The starting design was an antibody Fv set against the strands and a neighbouring helical segment of a heavy metal-binding domain-containing protein from Limosilactobacillus. All structures and binding effects described here were computed, not measured.

Target sequence: MEAVDEITLTTTEKIPENDYRIIGLVFGTATGEEKASAHEQAIKVLRDKAKRVGADVVVAMRFESTSSIVTAYGTAVKIVK

Starting design, numbered sequentially along each chain: VH: QVQLQESGPGLVKPSETLSLTCTVSGFSKGLNFYHWVRQAPGKGLEWLGVILNDGPTFYNTPFTSRLTISVDTSKNQFSLKLSSVTAADTAVYYCARSTLDYDVHWGQGTLVTVSS VL: EIVLTQSPDFQSVTPKEKVTITCRASQSVDDDLHWYQQKPDQSPKLLIKHATTLDSGIPSRFSGSGSGTDFTLTINSLEAEDAATYYCQQSFIGYLTFGQGTKLEIK

Predicted starting complex, target first:
């Protein structure tokens, strides 16, 4: 499971050693029979969206779940310099 | 059936802070997005920012230094403060609520005039 | 930043004609593109969500199509009450980011 060009995800609001510019809030939503699979798929969707808008990192990442839906969301940022 | 109502002063002096409140007929469970949008006379819709029901905010870039959005879940309200206003901030201000599956409701809008 | 560009800016149309309004996104927004109608002195009213889904209570003469970067709102057999300004809006990122609007008048 090697991930070339994968967007870094963090639950913290800061990334070490870097200034950044906020791009926007992104989400990945998944449904599924198994919770672990739905979380992984939601993260995959979130990474894909973050990459497509030019982000380097998603900060303050969180999950929101209902019985059949898992949403991963966070703030897409671009590292400056 | 979500209903939203804007309230606040209709006249604000230049350089002062524009302050509005939106009352929502109940905050629902799950992820909700509470927005402020404005429309200058004869112009298009301009999104200002959003607060999520768990506190995070995201502001449109031109407003990041002047805009504060906050939520008071005990009163079912969220608020807008826009500092250092000028005549260019004269607009109808709308509040809106949306969900991830794009269930969206709008307030009726309130005109705020910035004038001496 | 995602920019939504609508075409045309203005259109004058005869009743019962078919109207097509387009919206082009500067980058893909998948199907996270929505259409609003706004009449003078009224709040925006959602017509179409997720590119193609008609909102509850909206007449079937309205339809939406497209995905990615190119989207179309179609009004089949225009009625007089359809005179309004129409906006596309994306929720892929930046939430309620709007196109510049298309004003539709009835002859």
């Amino acid at each position: 499971m090697e991930a070339v060009d994968e967007i870094t995800l963090t639950t913290t609001e800061k990334i070490p050693e870097n200034d950044y510019r906020i791009i926007g809030l992104v989400f990945g939503t998944a449904t599924g029979e198994e919770k672990a699979s739905a979380h992984e798929q939601a993260i995959k969707v979130l990474r894909d969206k973050a990459k497509r808008v030019g982000a380097d990192v998603v900060v303050a990442m969180r999950f929101e779940s209902t019985s059949s839906i898992v949403t991963a969301y966070g703030t897409a940022v671009k590292i400056v310099k | 059936q979500v209903q939203l109502q804007e309230s606040g002063p209709g006249l604000v002096k230049p350089s002062e802070t524009l302050s509005l409140t939106c009352t929502v007929s109940g905050f629902s469970k799950g992820l909700n997005f509470y927005h402020w949008v404005r429309q200058a006379p004869g112009k298009g819709l301009e999104w200002l920012g959003v607060i999520l029901n768990d506190g995070p905010t995201f502001y449109n870039t031109p407003f990041t230094s002047r805009l504060t959005i906050s939520v008071d879940t005990s009163k079912n309200q969220f608020s807008l403060k826009l500092s250092s206003v000028t005549a260019a901030d004269t607009a109808v201000y709308y509040c809106a609520r949306s969900t991830l599956d794009y269930d969206v409701h709008w307030g009726q809008g309130t005109l705020v005039t910035v004038s001496s | 930043e995602i920019v939504l560009t609508q075409s045309p800016d203005f259109q004058s149309v005869t009743p019962k004609e078919k109207v097509t309004i387009t919206c082009r996104a500067s980058q893909s927004v998948d199907d996270d593109l929505h259409w609003y109608q706004q009449k003078p002195d009224q709040s925006p009213k959602l017509l179409i969500k997720h590119a193609t889904t008609l909102d509850s209570g909206i007449p079937s003469r309205f339809s939406g199509s497209g995905s990615g970067t190119d989207f179309t709102l179609t009004i089949n057999s225009l009625e007089a009450e359809d005179a309004a300004t129409y906006y596309c809006q994306q929720s892929f990122i930046g939430y309620l980011t709007f196109g510049q609007g298309t004003k539709l008048e009835i002859k």

Heavy-chain Leu31, Phe33, Leu52 and Leu100 covered the target's strand residues Leu25, Phe27, Thr71 and Tyr73, while heavy-chain Phe58 and light-chain Ile93 lay around target Gly24. At the helix, light-chain Phe92 rested on target Lys49, Arg52 and Val53, and light-chain Asp30 and Asp32 formed salt bridges with Arg52 and Lys49, respectively. Each step was compared with the baseline, the best design up to that point.

## Step 1: heavy-chain 58 and light-chain 93

Introduced together, heavy-chain Phe58 to Tyr and light-chain Ile93 to Thr roughly conserved predicted affinity, and the baseline stood. Tyr58 exchanged target Ile22 and Gly24 for Leu25 and a hydrogen bond to Thr75. The smaller Thr93 gave up close contact with target Ile23, Gly24 and Val53. The substitutions may each have been neutral, or may have offset one another.

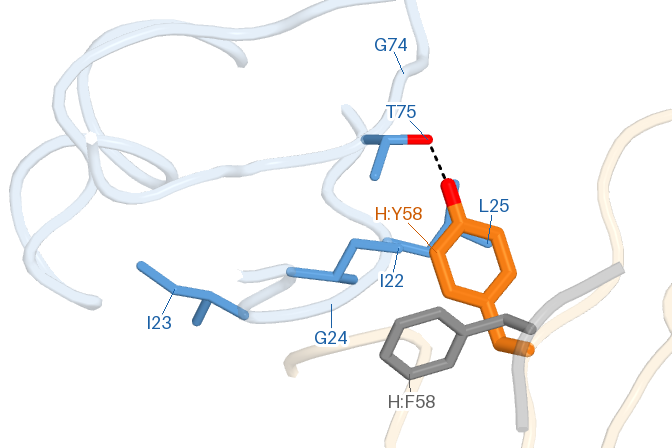
Heavy-chain Phe58 (gray) to Tyr (orange), with target residues including Ile22, Gly24, Leu25 and Thr75 in blue. In every panel, a dashed line is a polar contact in that particular model; the text goes by what most predictions agree on, which may be fewer bonds.

## Step 2: heavy-chain 56 and light-chain 94

The complex bearing heavy-chain Pro56 to Phe and light-chain Gly94 to Leu was predicted to be far tighter, and became the baseline. Pro56 had only grazed target Arg62, whereas Phe56 reached Leu25. Gly94 had lacked a stable partner, but Leu94 lay against target Leu25 and Phe27 and made a main-chain hydrogen bond with the Leu25 backbone. Replacing glycine plausibly steadied the loop and buried hydrophobic surface, although this step could not apportion the gain.

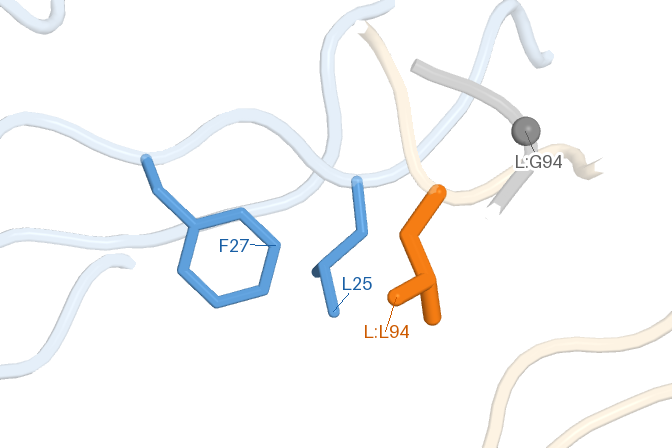
Light-chain Gly94 to Leu, with target Leu25 and Phe27.

## Step 3: heavy-chain 58 and light-chain 95

Heavy-chain Phe58 to Trp with light-chain Tyr95 to Gly left a far weaker predicted binder, and was discarded. Both original rings had lain near target Gly24. The variant could not be placed reliably, so no new contacts explained the loss.

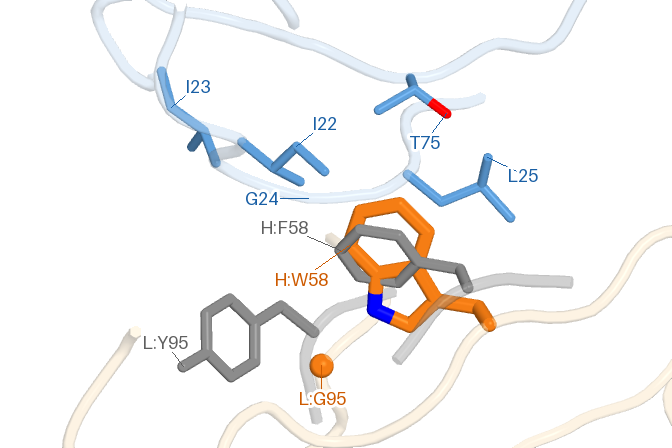
Heavy-chain Phe58 to Trp and light-chain Tyr95 to Gly, with target Ile22 through Leu25 and Thr75.

## Step 4: light-chain 94

Light-chain Leu94 to Val gave an essentially unchanged computed affinity, and leucine stayed. Valine preserved the backbone hydrogen bond and the contacts with target Leu25 and Phe27, while light-chain Gln27 gained contact with target Arg52 and Val53. Either aliphatic side chain apparently sufficed.

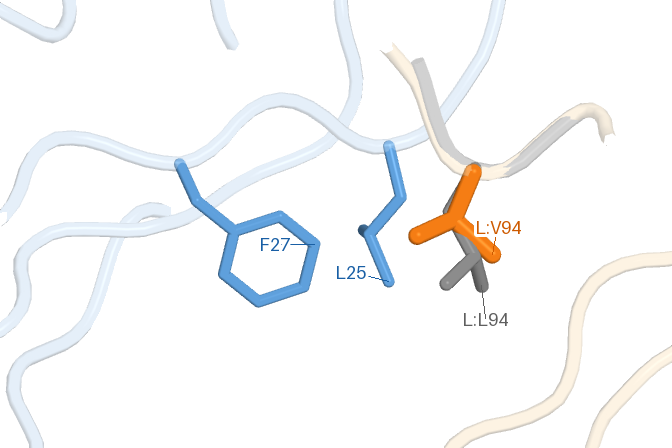
Light-chain Leu94 to Val, with target Leu25 and Phe27.

## Step 5: heavy-chain 58

With heavy-chain Phe58 to Trp alone, the modelled complex was far looser, and the baseline held. The indole left target Ile22 and Gly24 for Leu25 and Thr75, hydrogen-bonding to the latter, and heavy-chain Leu31 lost target Phe27. Tyrosine had found the same partners in step 1, so tryptophan's greater bulk may have been the difficulty.

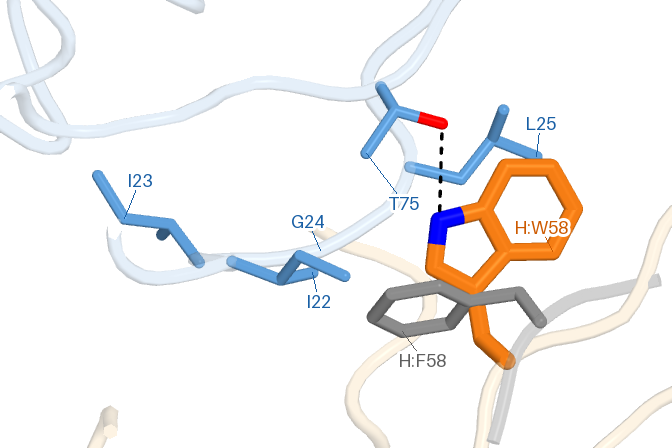
Heavy-chain Phe58 to Trp, with target Ile22, Gly24, Leu25 and Thr75.

## Step 6: heavy-chain 54

Heavy-chain Asp54 to Asn left an about equally good predicted binder, and was not adopted. A salt bridge with target Arg62 gave way to a hydrogen bond with Tyr73, suggesting that the charge was dispensable.

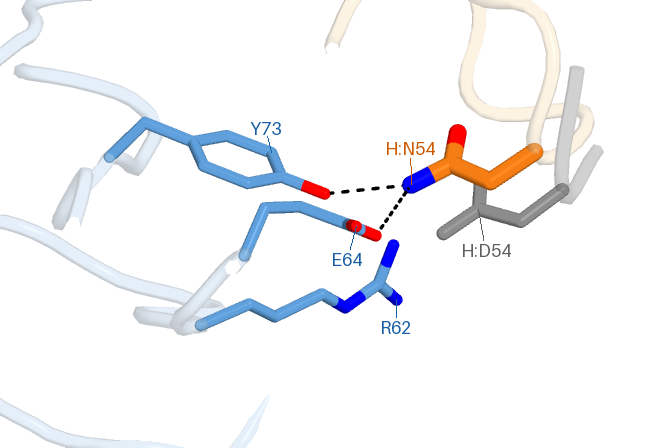
Heavy-chain Asp54 to Asn, with target Arg62, Glu64 and Tyr73.

## Step 7: heavy-chain 56 and light-chain 92

Heavy-chain Phe56 to Met and light-chain Phe92 to Lys together severely compromised predicted affinity, and neither was kept. The rings had contacted target Leu25 and the helix, respectively, and no dependable arrangement emerged for their replacements. A lysine beside target Lys49 and Arg52 could have been repelled, but its effect was not isolated.

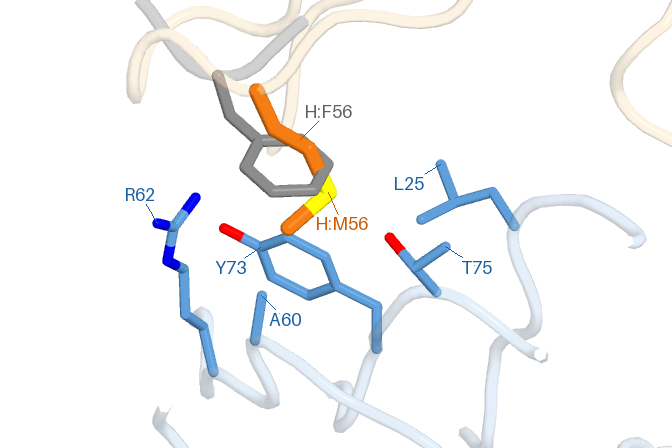
Heavy-chain Phe56 to Met, with target Leu25, Ala60 and Arg62.

## Step 8: heavy-chain 58

The complex bearing heavy-chain Phe58 to Val was computed to be tighter, and became the baseline. Where the ring had pressed against target Ile22 and Gly24, valine only brushed Gly24 and Leu25, and heavy-chain Asp54 gained a hydrogen bond to target Tyr73. Improvement despite less contact at position 58 suggested that a smaller residue let the surrounding loop settle, consistent with the tryptophan result.

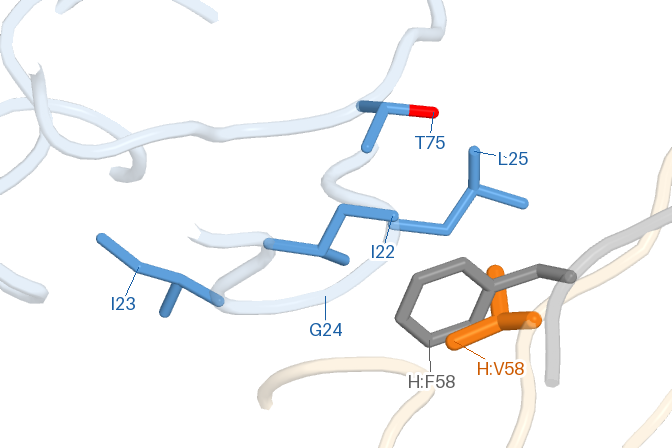
Heavy-chain Phe58 to Val, with target Ile22, Gly24 and Leu25.

## Step 9: light-chain 95

Light-chain Tyr95 to Ile made the Fv a far weaker binder in the prediction, so tyrosine remained. Both residues merely skimmed target Ile23 and Gly24, but heavy-chain Leu31 lost target Phe27 and heavy-chain Asp54 lost its bond to Tyr73. The local contacts did not explain the cost; the ring may have supported the antibody's own loops.

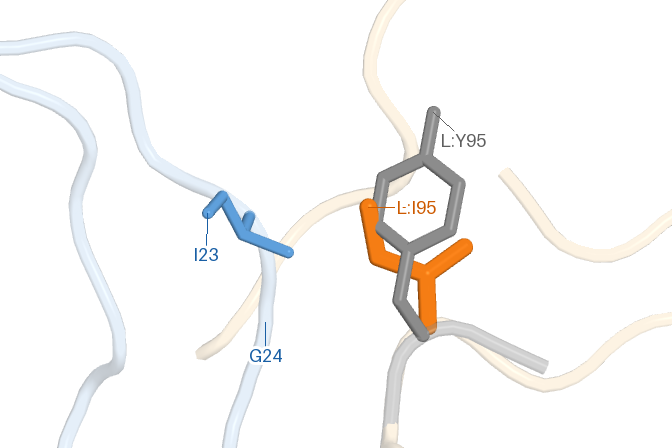
Light-chain Tyr95 to Ile, with target Ile23 and Gly24.

## Step 10: light-chain 93

Light-chain Ile93 to Trp gave a much lower predicted affinity, and was dropped. Isoleucine had nestled among target Ile23, Gly24, Val26 and Val53. The indole was probably too large for that hollow, although its position could not be modelled with confidence.

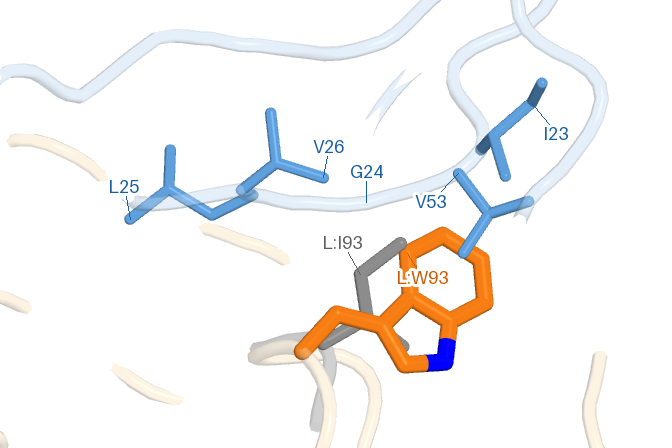
Light-chain Ile93 to Trp, with target Ile23, Gly24, Val26 and Val53.

## Step 11: heavy-chain 31

The complex with heavy-chain Leu31 to Lys was predicted to be looser, and the baseline stood. Lysine kept target Glu64 and Tyr73, even hydrogen-bonding to the latter, but lost Phe27 and brought its charge near Arg62. Heavy-chain Leu52, Asp54 and Phe56 also lost contacts. Repulsion and poorer hydrophobic packing plausibly outweighed the new bond.

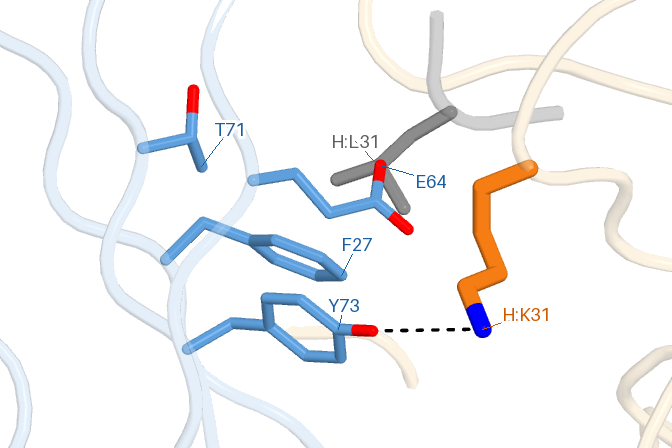
Heavy-chain Leu31 to Lys, with target Phe27, Glu64 and Tyr73.

## Step 12: light-chain 93 and 94

Light-chain Ile93 to Phe and Leu94 to Val left a far weaker predicted binder, and were set aside. The original pair had gripped the target strand from Ile23 to Phe27, whereas the variant's placement was uncertain. Since Val94 had been tolerated in step 4, the aromatic ring at 93 was the likelier cause.

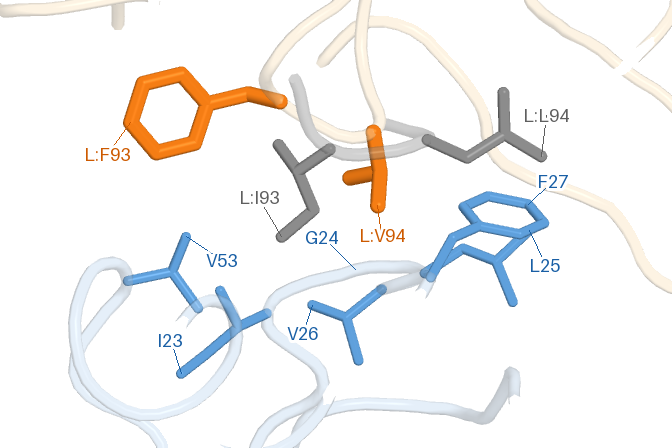
Light-chain Ile93 to Phe and Leu94 to Val, with target Ile23 through Phe27 and Val53.

## Step 13: heavy-chain 31

Introduced alone, heavy-chain Leu31 to Phe reduced the computed affinity, and leucine was retained. Both side chains met target Phe27, Glu64 and Tyr73, so the contacts offered no explanation. Taken with the lysine result, this suggested that leucine's shape mattered as well as its hydrophobicity.

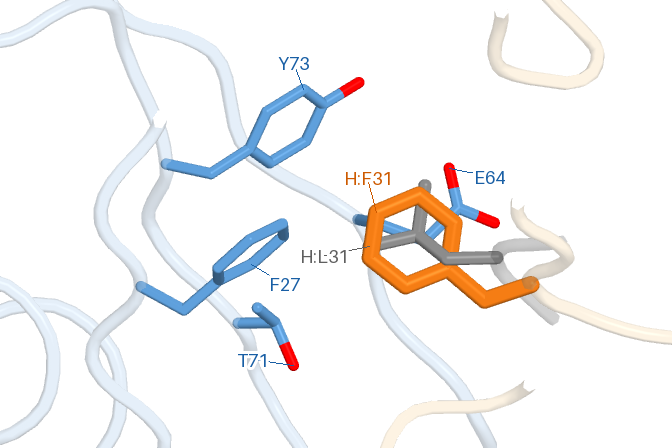
Heavy-chain Leu31 to Phe, with target Phe27, Glu64 and Tyr73.

## Step 14: heavy-chain 52 and light-chain 92

The modelled complex bearing heavy-chain Leu52 to Tyr and light-chain Phe92 to Trp was looser, and was not carried forward. Trp92 kept the helix contacts, while Tyr52 held target Leu25 but traded Tyr73 for a hydrogen bond to Thr75. Nearby heavy-chain residues gained partners, but Leu31 lost target Phe27, and Asp54 lost target Arg62 and Tyr73. This rearrangement hinted at crowding around position 52, though neither substitution was tested alone.

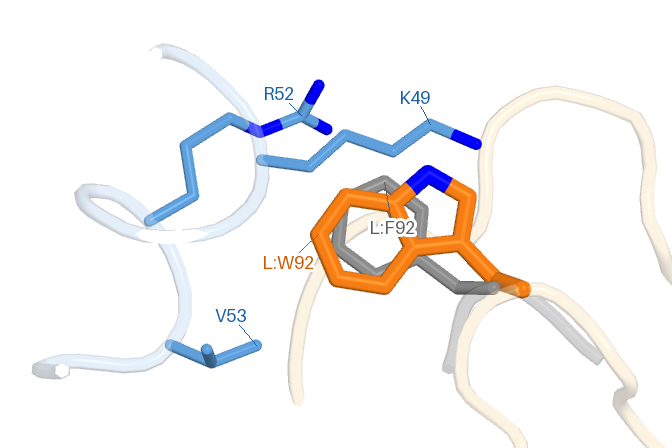
Light-chain Phe92 to Trp, with target Lys49, Arg52 and Val53.

## Step 15: light-chain 92 and 95

Light-chain Phe92 to Met and Tyr95 to His produced a binder expected to be far weaker, and the baseline held. Methionine lost target Lys49 and only grazed Arg52 and Val53, and light-chain Ser28 lost its hydrogen bond to Arg52. His95, unlike tyrosine, bonded to the backbone of target Ile23. Poorer coverage of the helix, removal of the tyrosine, or both could have been responsible.

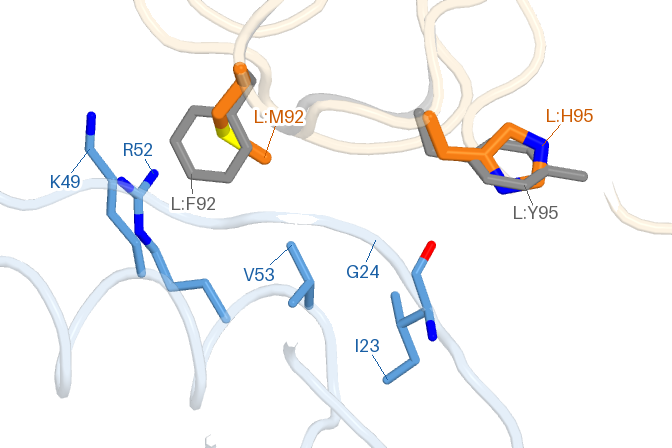
Light-chain Phe92 to Met and Tyr95 to His, with target Ile23, Lys49, Arg52 and Val53.

## Step 16: heavy-chain 56

Heavy-chain Phe56 to Pro, a return to the starting residue, improved predicted affinity and set a new baseline. Proline kept target Leu25 but released Ala60 and Arg62. Heavy-chain Val58 now sat against target Ile22 and Gly24, which perhaps outweighed the polar contacts lost by heavy-chain Asp54. The gain in step 2 therefore probably came from light-chain Leu94, although heavy-chain position 58 had since changed.

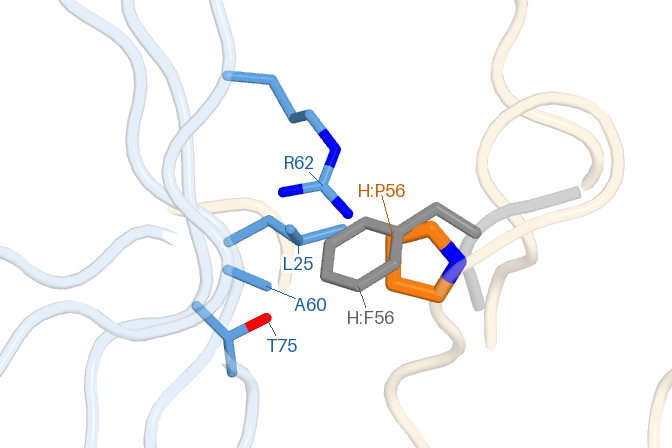
Heavy-chain Phe56 to Pro, with target Leu25, Ala60 and Arg62.

## Step 17: heavy-chain 54

With heavy-chain Asp54 to Asn, the complex was predicted to be about as tight as the baseline, and aspartate stayed. Asp54 had no persistent partner here, whereas asparagine hydrogen-bonded with target Arg62 and Tyr73. In the heavy chain, Pro56 gained target Arg62, while Leu31 and Val58 lost target Phe27 and Ile22, respectively. Gains and losses apparently balanced.

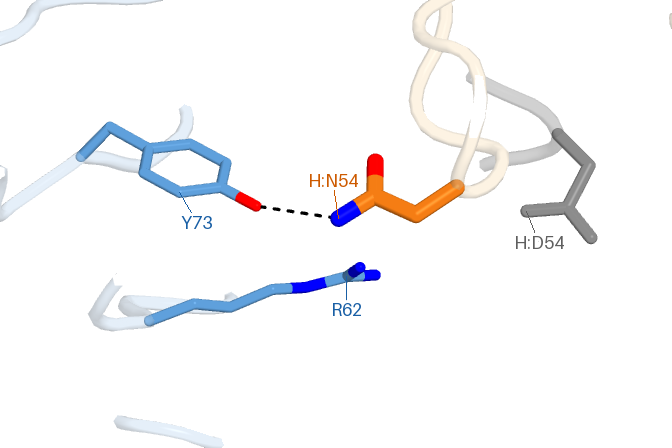
Heavy-chain Asp54 to Asn, with target Arg62 and Tyr73.

## The resulting design and the target's preferences

The best design was that of step 16. It differed from the start only by heavy-chain Phe58 to Val and light-chain Gly94 to Leu, yet was predicted to bind far better, through a confidently modelled interface.

Final design: VH: QVQLQESGPGLVKPSETLSLTCTVSGFSKGLNFYHWVRQAPGKGLEWLGVILNDGPTVYNTPFTSRLTISVDTSKNQFSLKLSSVTAADTAVYYCARSTLDYDVHWGQGTLVTVSS VL: EIVLTQSPDFQSVTPKEKVTITCRASQSVDDDLHWYQQKPDQSPKLLIKHATTLDSGIPSRFSGSGSGTDFTLTINSLEAEDAATYYCQQSFILYLTFGQGTKLEIK

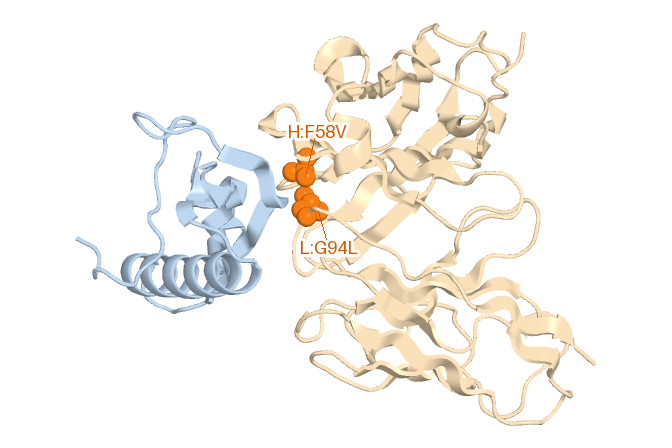
The final complex, with the target in pale blue, the binder in pale orange and side chains differing from the start as orange spheres.

The predictions favored compact aliphatic residues along the target's strands: light-chain Ile93 by target Val26 and Val53, leucine or valine at light-chain 94 with a backbone bond to target Leu25, and heavy-chain Leu31, Pro56 and Val58. Heavy-chain Phe33, Leu52 and Leu100 completed the cover of target Phe27, though none was varied alone. At the helix, the favored designs kept light-chain Phe92, with light-chain Gln27, Ser28 and Asp30 as polar partners for target Arg52. Light-chain Tyr95 was worth keeping despite its slight contact, while heavy-chain 54 accepted aspartate or asparagine.

The predictions disfavored aromatic residues at light-chain 93, tryptophan at heavy-chain 58, phenylalanine at heavy-chain 31 and, more tentatively, lysine near the target's basic residues. Overall, they favored hydrophobic side chains of fitting size over added bulk or extra side-chain hydrogen bonds.